A tyrosine on a surface loop marked one end of this site, which ran across a hydrophobic patch to a cluster of aspartates. The target was a polymerase nucleotidyl transferase domain-containing protein from the Patescibacteria group, and the binder was a 93-residue minibinder. None of these binders was made or assayed, so all structures and binding effects are predictions.

Target sequence: MTSAVSDYIQQFVFNLRASRIPFSQVILFGSHAKGKTHAWSDLDLCVVSDVFGEDFQKETILLTKLLPKGDMPVDIIPYSINSFSDKYDPLAKEIRETGVLVS

Starting binder: MVIKSVKLDGDVVYVYYEDGKVIRIIKESEDAIVSELVDHYIVELEKELKEEGKSDKEVEKIIKSKESNEERIYAGMLMLFRKKVREELRRKQ

Structure prediction before any mutation:
């Protein structure tokens, strides 16, 4: 994970805290978690929180609005604690197995 | 049911699973491809739950829960598919 990616993520986490959105985990996954990236690689972030699970689309929009301004392509996905623990969820399984906790 | 890799060959998309299964999809929109992957995921999950010995009622409950969360399941599958496509394109140069 490059320092530019680390700074971007730290600003995002600051924005989450400033907006008083509770969360249990912020996880980096995908190519940036593996340390092999290109300039056009998407940044893949997962936020796990007890307040998610009711309206995925609204929760995704909420998180997207908190992303720092810039040209970095970012994919972000909310999970509730329960849905993140679901062993039958393919993406959650990959995130749990390969992701890097960043907050 | 873990996607191992994706291969693009002309108009055809091949999705290879770690268990050896292969899905062949005539290339359409990304949304159409991912919808087929979600459908496949649901079918295979039902099989897996029955093989684990879960009752018909338990299987139905779990499947309905996935269908109620279709937006998140779809988004997750889209993210997984895009990752595998980028890996394949990077490999080919």
């Amino acid at each position: 994970m490059t320092s530019a990616v680390s700074d971007y993520i730290q600003q995002f986490v600051f924005n989450l805290r400033a907006s008083r959105i509770p969360f249990s985990q912020v996880i980096l996954f995908g190519s940036h978690a593996k340390g092999k990236t290109h300039a056009w690689s998407d940044l893949d972030l997962c936020v796990v929180s007890d307040v998610f699970g009711e309206d995925f689309q609204k929760e995704t929009i909420l998180l997207t609005k908190l992303l720092p301004k810039g040209d970095m392509p970012v994919d972000i996905i909310p999970y509730s604690i329960n849905s993140f623990s679901d062993k039958y969820d393919p993406l959650a399984k990959e995130i749990r197995e390969t992701g890097v906790l960043v907050s | 049911m873990v996607i191992k890799s994706v291969k693009l060959d002309g108009d055809v998309v091949y999705v290879y699973y770690e268990d050896g299964k292969v899905i062949r999809i005539i290339k359409e929109s990304e949304d159409a491809i991912v919808s087929e992957l979600v459908d496949h995921y649901i079918v295979e999950l039902e099989k897996e739950l029955k093989e684990e010995g879960k009752s018909d009622k338990e299987v139905e409950k779990i499947i309905k829960s996935k269908e109620s969360n279709e937006e998140r399941i779809y988004a997750g599958m889209l993210m997984l598919f895009r990752k595998k496509v980028r890996e394949e394109l990077r490999r080919k140069q």

The binder's first helix gathered around target Tyr88, while its second ran from target Phe56 past Leu91 and Phe29 to Asp42 and Asp44. Each mutant carried several binder swaps and was compared with the baseline, meaning the best design up to that point.

The first mutant combined L45R, R72H, G76L and L80P. Leu45 had rested on target Tyr88, Arg72 on target Phe56, Tyr79 and Asp89, and Leu80 on target Pro90, Leu91 and Glu94, while Gly76 grazed target Ile77 and Leu91. The set was predicted to be severely damaging. No reliable pose emerged, possibly because proline disrupted the second helix.

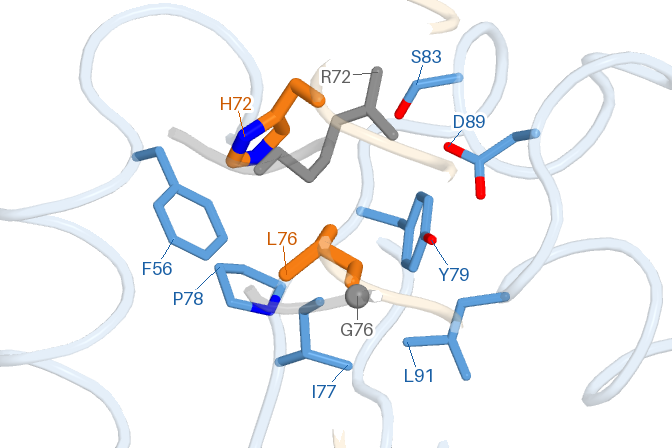
R72H and G76L laid onto the earlier pose near target Phe56, Ile77, Tyr79 and Leu91, with old side chains gray, new ones orange and target residues blue. Dashes in these pictures mark polar contacts in a single prediction; the description keeps to bonds found in a majority of the models.

Next came I26L, R72A and K83I. Ile26 sat on a strand without steady target contact, Arg72 formed a salt bridge with target Asp89, and Lys83 lay across target Phe29 and Gly30 to reach Asp44. These swaps were predicted to improve binding, and all three entered the baseline. Ala72 still touched target Phe56, Ile83 covered target Phe29 and Gly30, and binder Arg86 took over the bridge to target Asp44. Isoleucine plausibly suited the aromatic surface while a neighbor satisfied the charge, though no swap was tested alone.

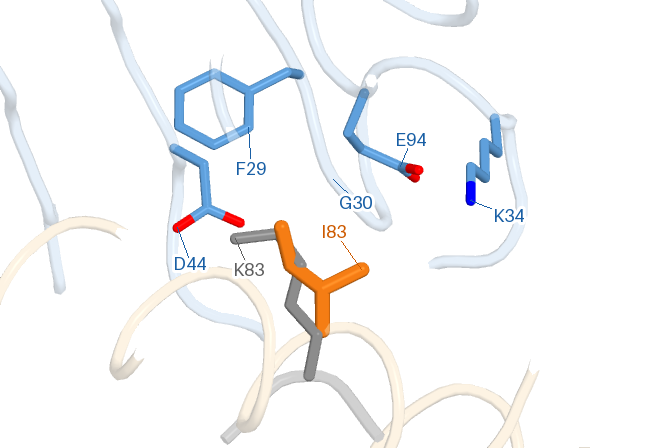
K83I beside target Phe29, Gly30 and Asp44.

M1L, E48L, L49I and L80F followed. Met1 had no regular partner, Glu48 brushed target Tyr88, Leu49 pressed against that ring, and Leu80 met target Pro90 and Glu94. Predicted binding was greatly impaired, and the complex could not be placed with confidence. Phenylalanine may have fitted poorly in the leucine's space.

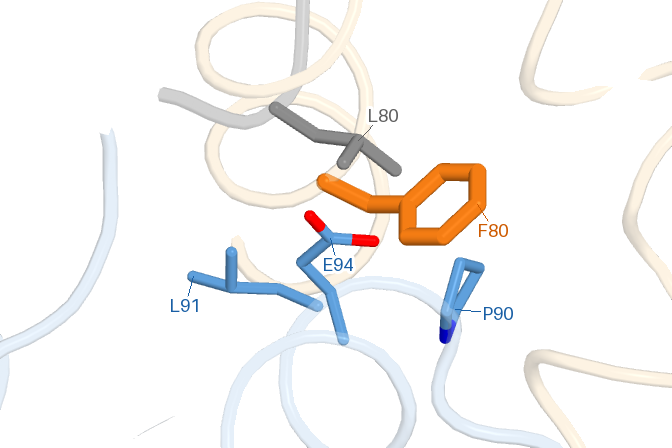
L80F superimposed on the earlier pose, with target Pro90, Leu91 and Glu94.

E71N, L80V, E87D and R90T all lay on the second helix, where the old residues had touched target Phe56, Pro90, Lys34 and Lys36, respectively. The combination was predicted to be damaging. Asn71 hydrogen-bonded to target Gln57 and Asp87 kept its salt bridge, but Val80 met target Pro90 and Leu91 without reaching Glu94, and Thr90 lost contact. The shorter side chains may have covered the site less well.

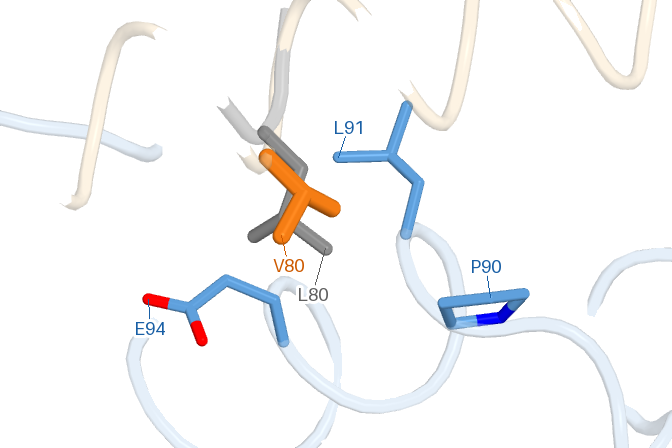
L80V facing target Pro90, Leu91 and Glu94.

Another mutant carried Y41F, E52W, G76Y and R86H. Tyr41 and Glu52 had hydrogen-bonded to target Tyr88, the former through that residue's backbone. Gly76 lay near target Leu91, and Arg86 bridged target Asp42 and Asp44. The predicted damage was large, with no dependable pose. Lost polar pairings and crowding at binder position 76 were both plausible causes.

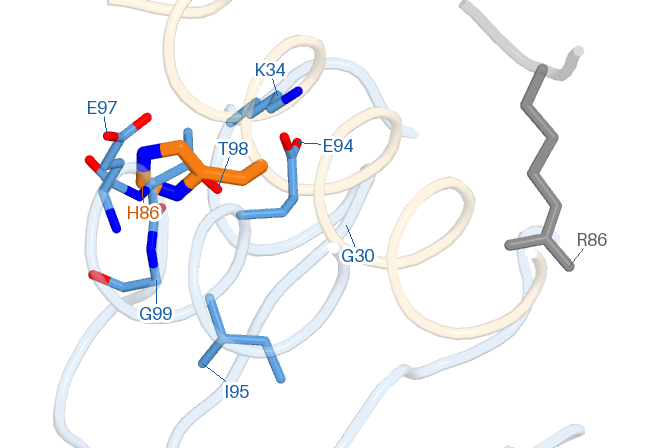
R86H laid onto the earlier pose, with target Gly30, Lys34, Glu94 and Glu97.

In L45F, A72D, G76Q and R90K, the outgoing residues had lain against target Tyr88, Phe56, Leu91 (lightly) and Lys36, in that order. This mutant was predicted to impair binding sharply. Each replacement touched the same partner, but binder Ala75 came off target Phe56 and binder Ile83 off target Gly30. Glutamine in place of glycine may have wedged the helix outward.

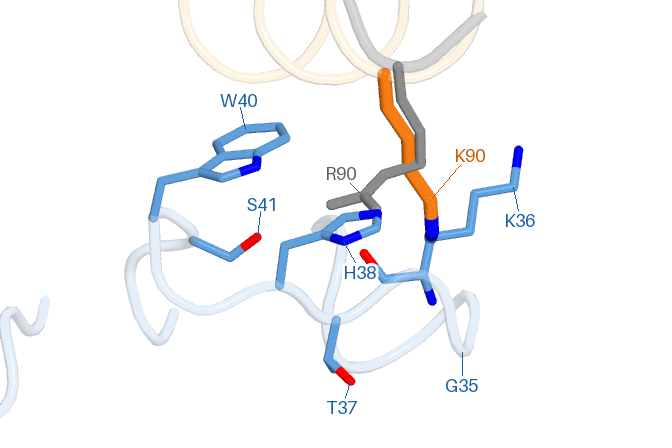
R90K near target Lys36, Thr37 and His38.

Y41E, A72R, M79K and L80F were tried together. Tyr41 and Leu80 had shared target Pro90, Ala72 touched target Phe56, and Met79 nestled among target Phe29, Asp75, Ile77 and Leu91. The swaps were predicted to be highly damaging. No trustworthy pose remained, perhaps because charges had replaced two side chains used for packing.

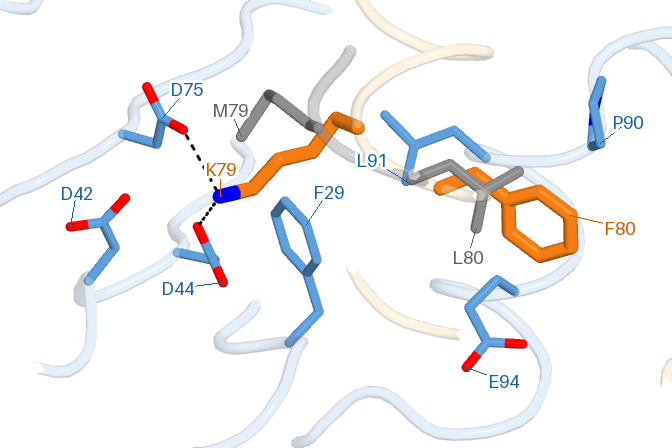
M79K and L80F with target Phe29, Asp75, Pro90 and Leu91.

A72R and M79K also appeared alongside K54L and L89E. Ala72 and Met79 had the contacts just described, loop residue Lys54 skimmed target Tyr88, and Leu89 had no lasting partner. The prediction was impaired binding. Arg72 regained target Tyr79 and Asp89, and Lys79 formed salt bridges with target Asp42, Asp44 and Asp75, while binder Arg86 lost target Asp44. The new bridges probably did not repay the cost of stripping water from a lysine.

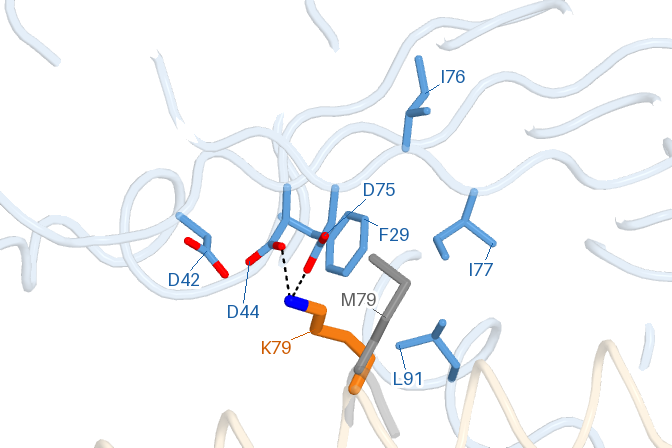
M79K among target Phe29, Asp42, Asp44 and Asp75.

L49F, E71W and I83M replaced the leucine on target Tyr88, the glutamate on target Phe56 and the isoleucine on target Phe29 and Gly30. Modelled binding suffered heavily. Phe49 kept target Tyr88, but binder Glu52 stopped packing there, suggesting competition for the ring. Trp71 moved to target Gln57, and Met83 traded target Gly30 for Glu94.

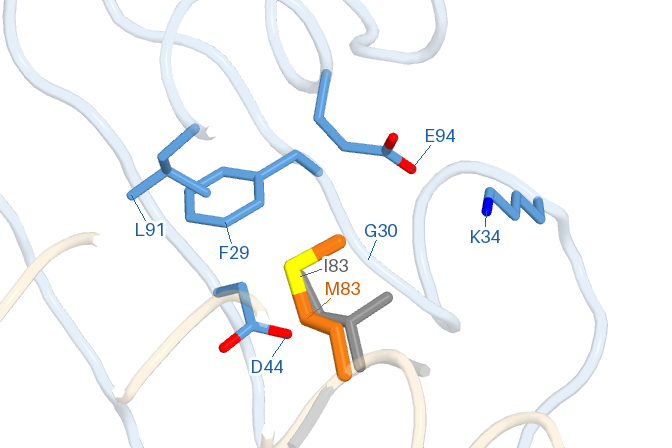
I83M beside target Phe29, Gly30 and Glu94.

Then came E48D, E71D, A72W and A75V. Glu48 had grazed target Tyr88, and the other three had surrounded target Phe56. Together they were predicted to be very damaging. Neither aspartate held a contact, Val75 stayed on target Phe56, and Trp72 spread over target Phe56, Ile77, Pro78 and Tyr79. The contacts did not readily explain so large a loss, although bulk may have strained a close fit.

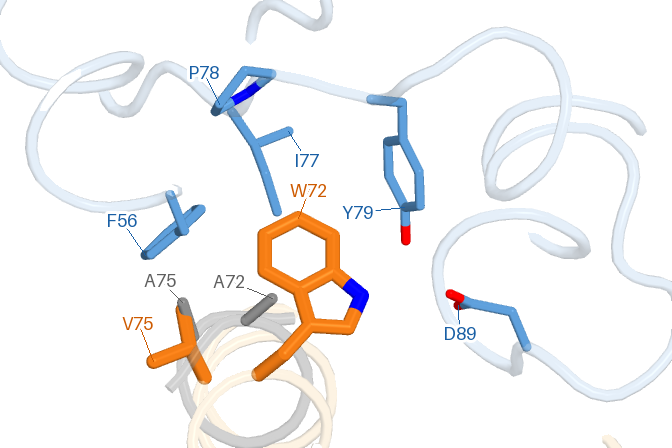
A72W and A75V against target Phe56, Ile77, Pro78 and Tyr79.

With Y41R, A75E, K84Q and R90N, the affected contacts were Tyr41 on target Tyr88 and Pro90, Ala75 on target Phe56, Lys84 paired with target Glu94, and Arg90 on target Lys36. Binding was predicted to be badly impaired. The binder adopted a different pose, with Arg41 at target Arg17, Ala18 and Arg20, and Glu75 paired with target Lys65. The new charges likely suited the original hydrophobic contacts poorly.

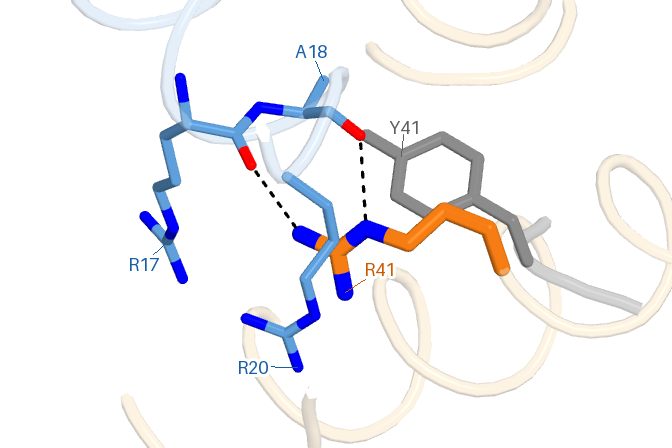
Y41R near target Arg17, Ala18 and Arg20, with the old binder laid onto the new pose.

A72R, A75P, M79K and L80F altered both alanines on target Phe56, the methionine in the hydrophobic patch and the leucine on target Pro90. The predicted effect was severely damaging. The pose shifted, leaving Arg72 without a partner and Lys79 on target Asp75 and Ile77 but off Phe29. Pro75 and Phe80 still made contact, yet proline within the helix may have distorted the binding face.

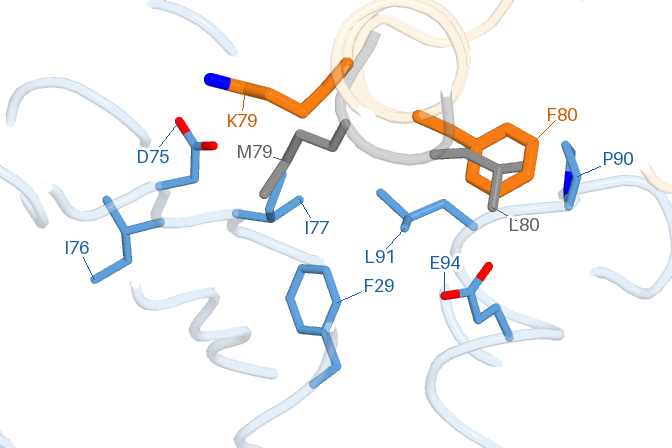
M79K and L80F near target Phe29, Asp75, Ile77 and Pro90.

The next set was K66R, A75M, I83Y and E87Q. Lys66 had paired with target Asp86 and Glu87 with target Lys34, while Ala75 and Ile83 sat on target Phe56 and Phe29, respectively. It was predicted to impair binding greatly. Arg66 and Met75 kept their partners, but Gln87 lost the salt bridge and Tyr83 left target Phe29 to hydrogen-bond with target Lys34 and Glu94. Those bonds were probably a poor exchange for nonpolar packing.

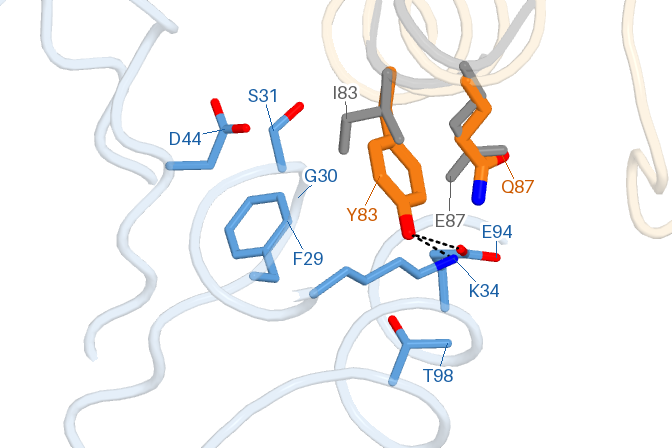
I83Y and E87Q with target Phe29, Gly30, Lys34 and Glu94.

Y41F, M79K, L80A and R90Q changed the residues bonded to the target backbone at Tyr88 and Lys36, plus the pair covering target Phe29, Ile77 and Pro90. Predicted binding fell steeply, and no pose was convincing. Charging one central hydrophobic residue while truncating its neighbor may have removed too much of the interface core.

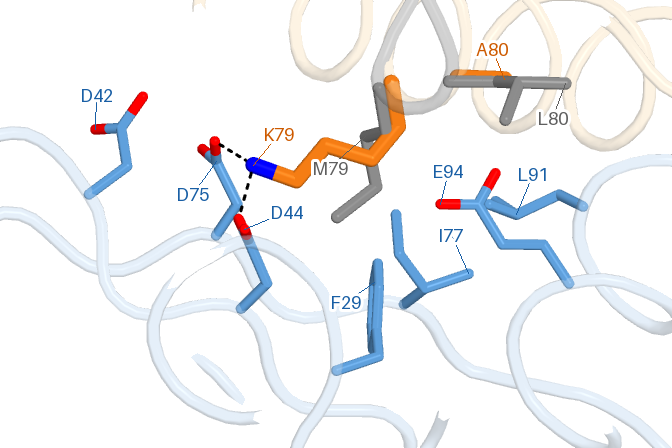
M79K and L80A with target Phe29, Asp75, Ile77 and Leu91.

K66Y, A72V and R86D involved the lysine paired with target Asp86, the alanine on target Phe56 and the arginine between target Asp42 and Asp44. This trio was predicted to be strongly damaging. Val72 kept its contact, but the salt bridges gave way to hydrogen bonds, from Tyr66 to target Asp86 and from binder Asp86 to target Ser31. A carboxylate facing the aspartate cluster was probably repelled.

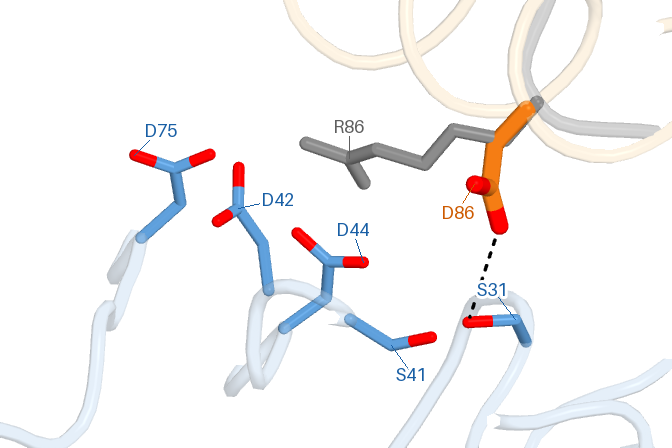
R86D near target Ser31, Asp42 and Asp44.

In M1R, L45F and I83V, Met1 had been free of steady contact, Leu45 lay on target Tyr88, and Ile83 covered target Phe29 and Gly30. The mutant was predicted to impair binding. Arg1 stayed free and the other two kept their partners, so the contacts offered no clear explanation.

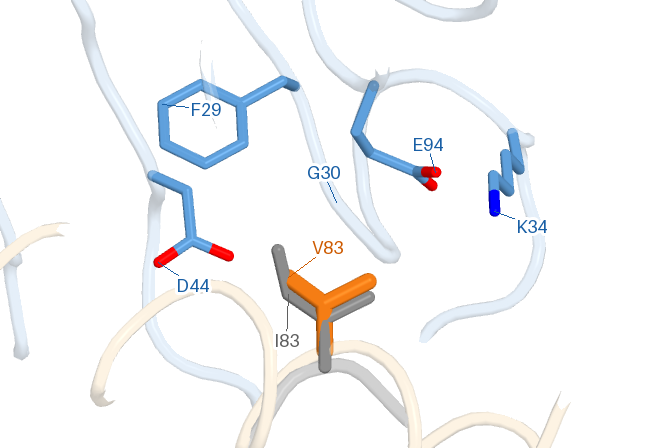
I83V beside target Phe29 and Gly30.

V2G, E48R, E71P and R90A came next. Val2 had touched target Lys93, Glu48 grazed target Tyr88, Glu71 rested on target Phe56, and Arg90 bonded to the backbone of target Lys36. The set was predicted to be advantageous, and all four swaps joined the baseline. Arg48 lay against target Tyr88, while Gly2, Pro71 and Ala90 made little or no contact. Binder Glu18 and Glu52 gained salt bridges to target Lys93 and Lys87, respectively, though binder Tyr41 lost its hydrogen bond. Fuller enclosure of the target tyrosine may have helped, and proline was probably accommodated because it sat near the start of its helix.

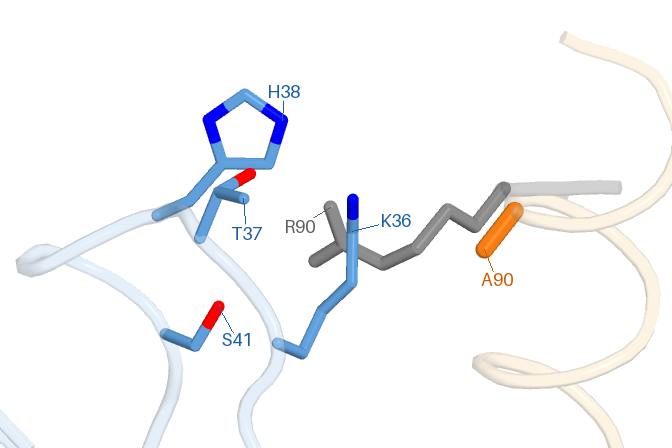
R90A near target Lys36, Thr37 and His38.

On that baseline, N69V, P71H and M79R replaced two residues that skimmed target Phe56 and the methionine in the hydrophobic patch. A large impairment of binding was predicted. Val69 lost contact and His71 stayed marginal, while Arg79 paired with target Asp75 but gave up Ile77. As with lysine, a charge seemed ill suited to this partly nonpolar spot.

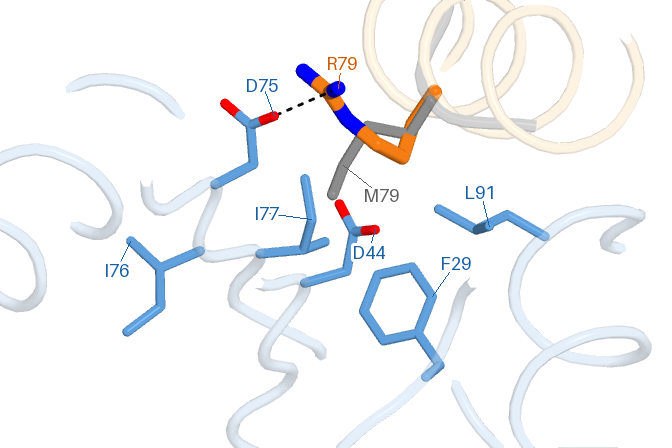
M79R among target Phe29, Asp75, Ile77 and Leu91.

The best design overall therefore carried V2G, I26L, E48R, E71P, R72A, K83I and R90A. It was predicted to be far better than the starting binder, and its interface was modelled with confidence.

Final binder: MGIKSVKLDGDVVYVYYEDGKVIRILKESEDAIVSELVDHYIVELEKRLKEEGKSDKEVEKIIKSKESNEPAIYAGMLMLFRIKVREELARKQ

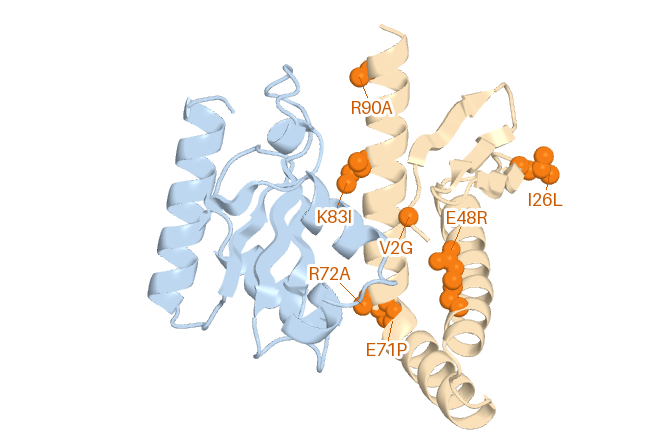
The whole final complex, with the target pale blue, the binder pale orange and side chains that differ from the start as orange spheres.

Because swaps always came in groups, the preferences at single positions remained inferences. The predictions favored an uncharged, hydrophobic center on the binder's second helix: Met79 among target Phe29, Ile77 and Leu91, Leu80 on target Pro90, and Ile83 over target Phe29 and Gly30. They favored small residues just before it, with Ala72 and Ala75 against target Phe56 and glycine at binder position 76. On the first helix, they favored Tyr41 on target Pro90, and Leu45, Arg48, Leu49 and Glu52 wrapped around target Tyr88.

Charge was favored around that center, notably binder Arg86 facing target Asp42 and Asp44, along with binder Lys66, Lys84 and Glu87 opposite target Asp86, Glu94 and Lys34, respectively. The contacts at binder positions 71 and 90 appeared dispensable. The predictions disfavored binders with a positive charge at 79, larger side chains at 72, 75 or 76, a replacement for Leu80, an acid at 86, or proline well inside the second helix, even when the model showed new salt bridges or broader contact.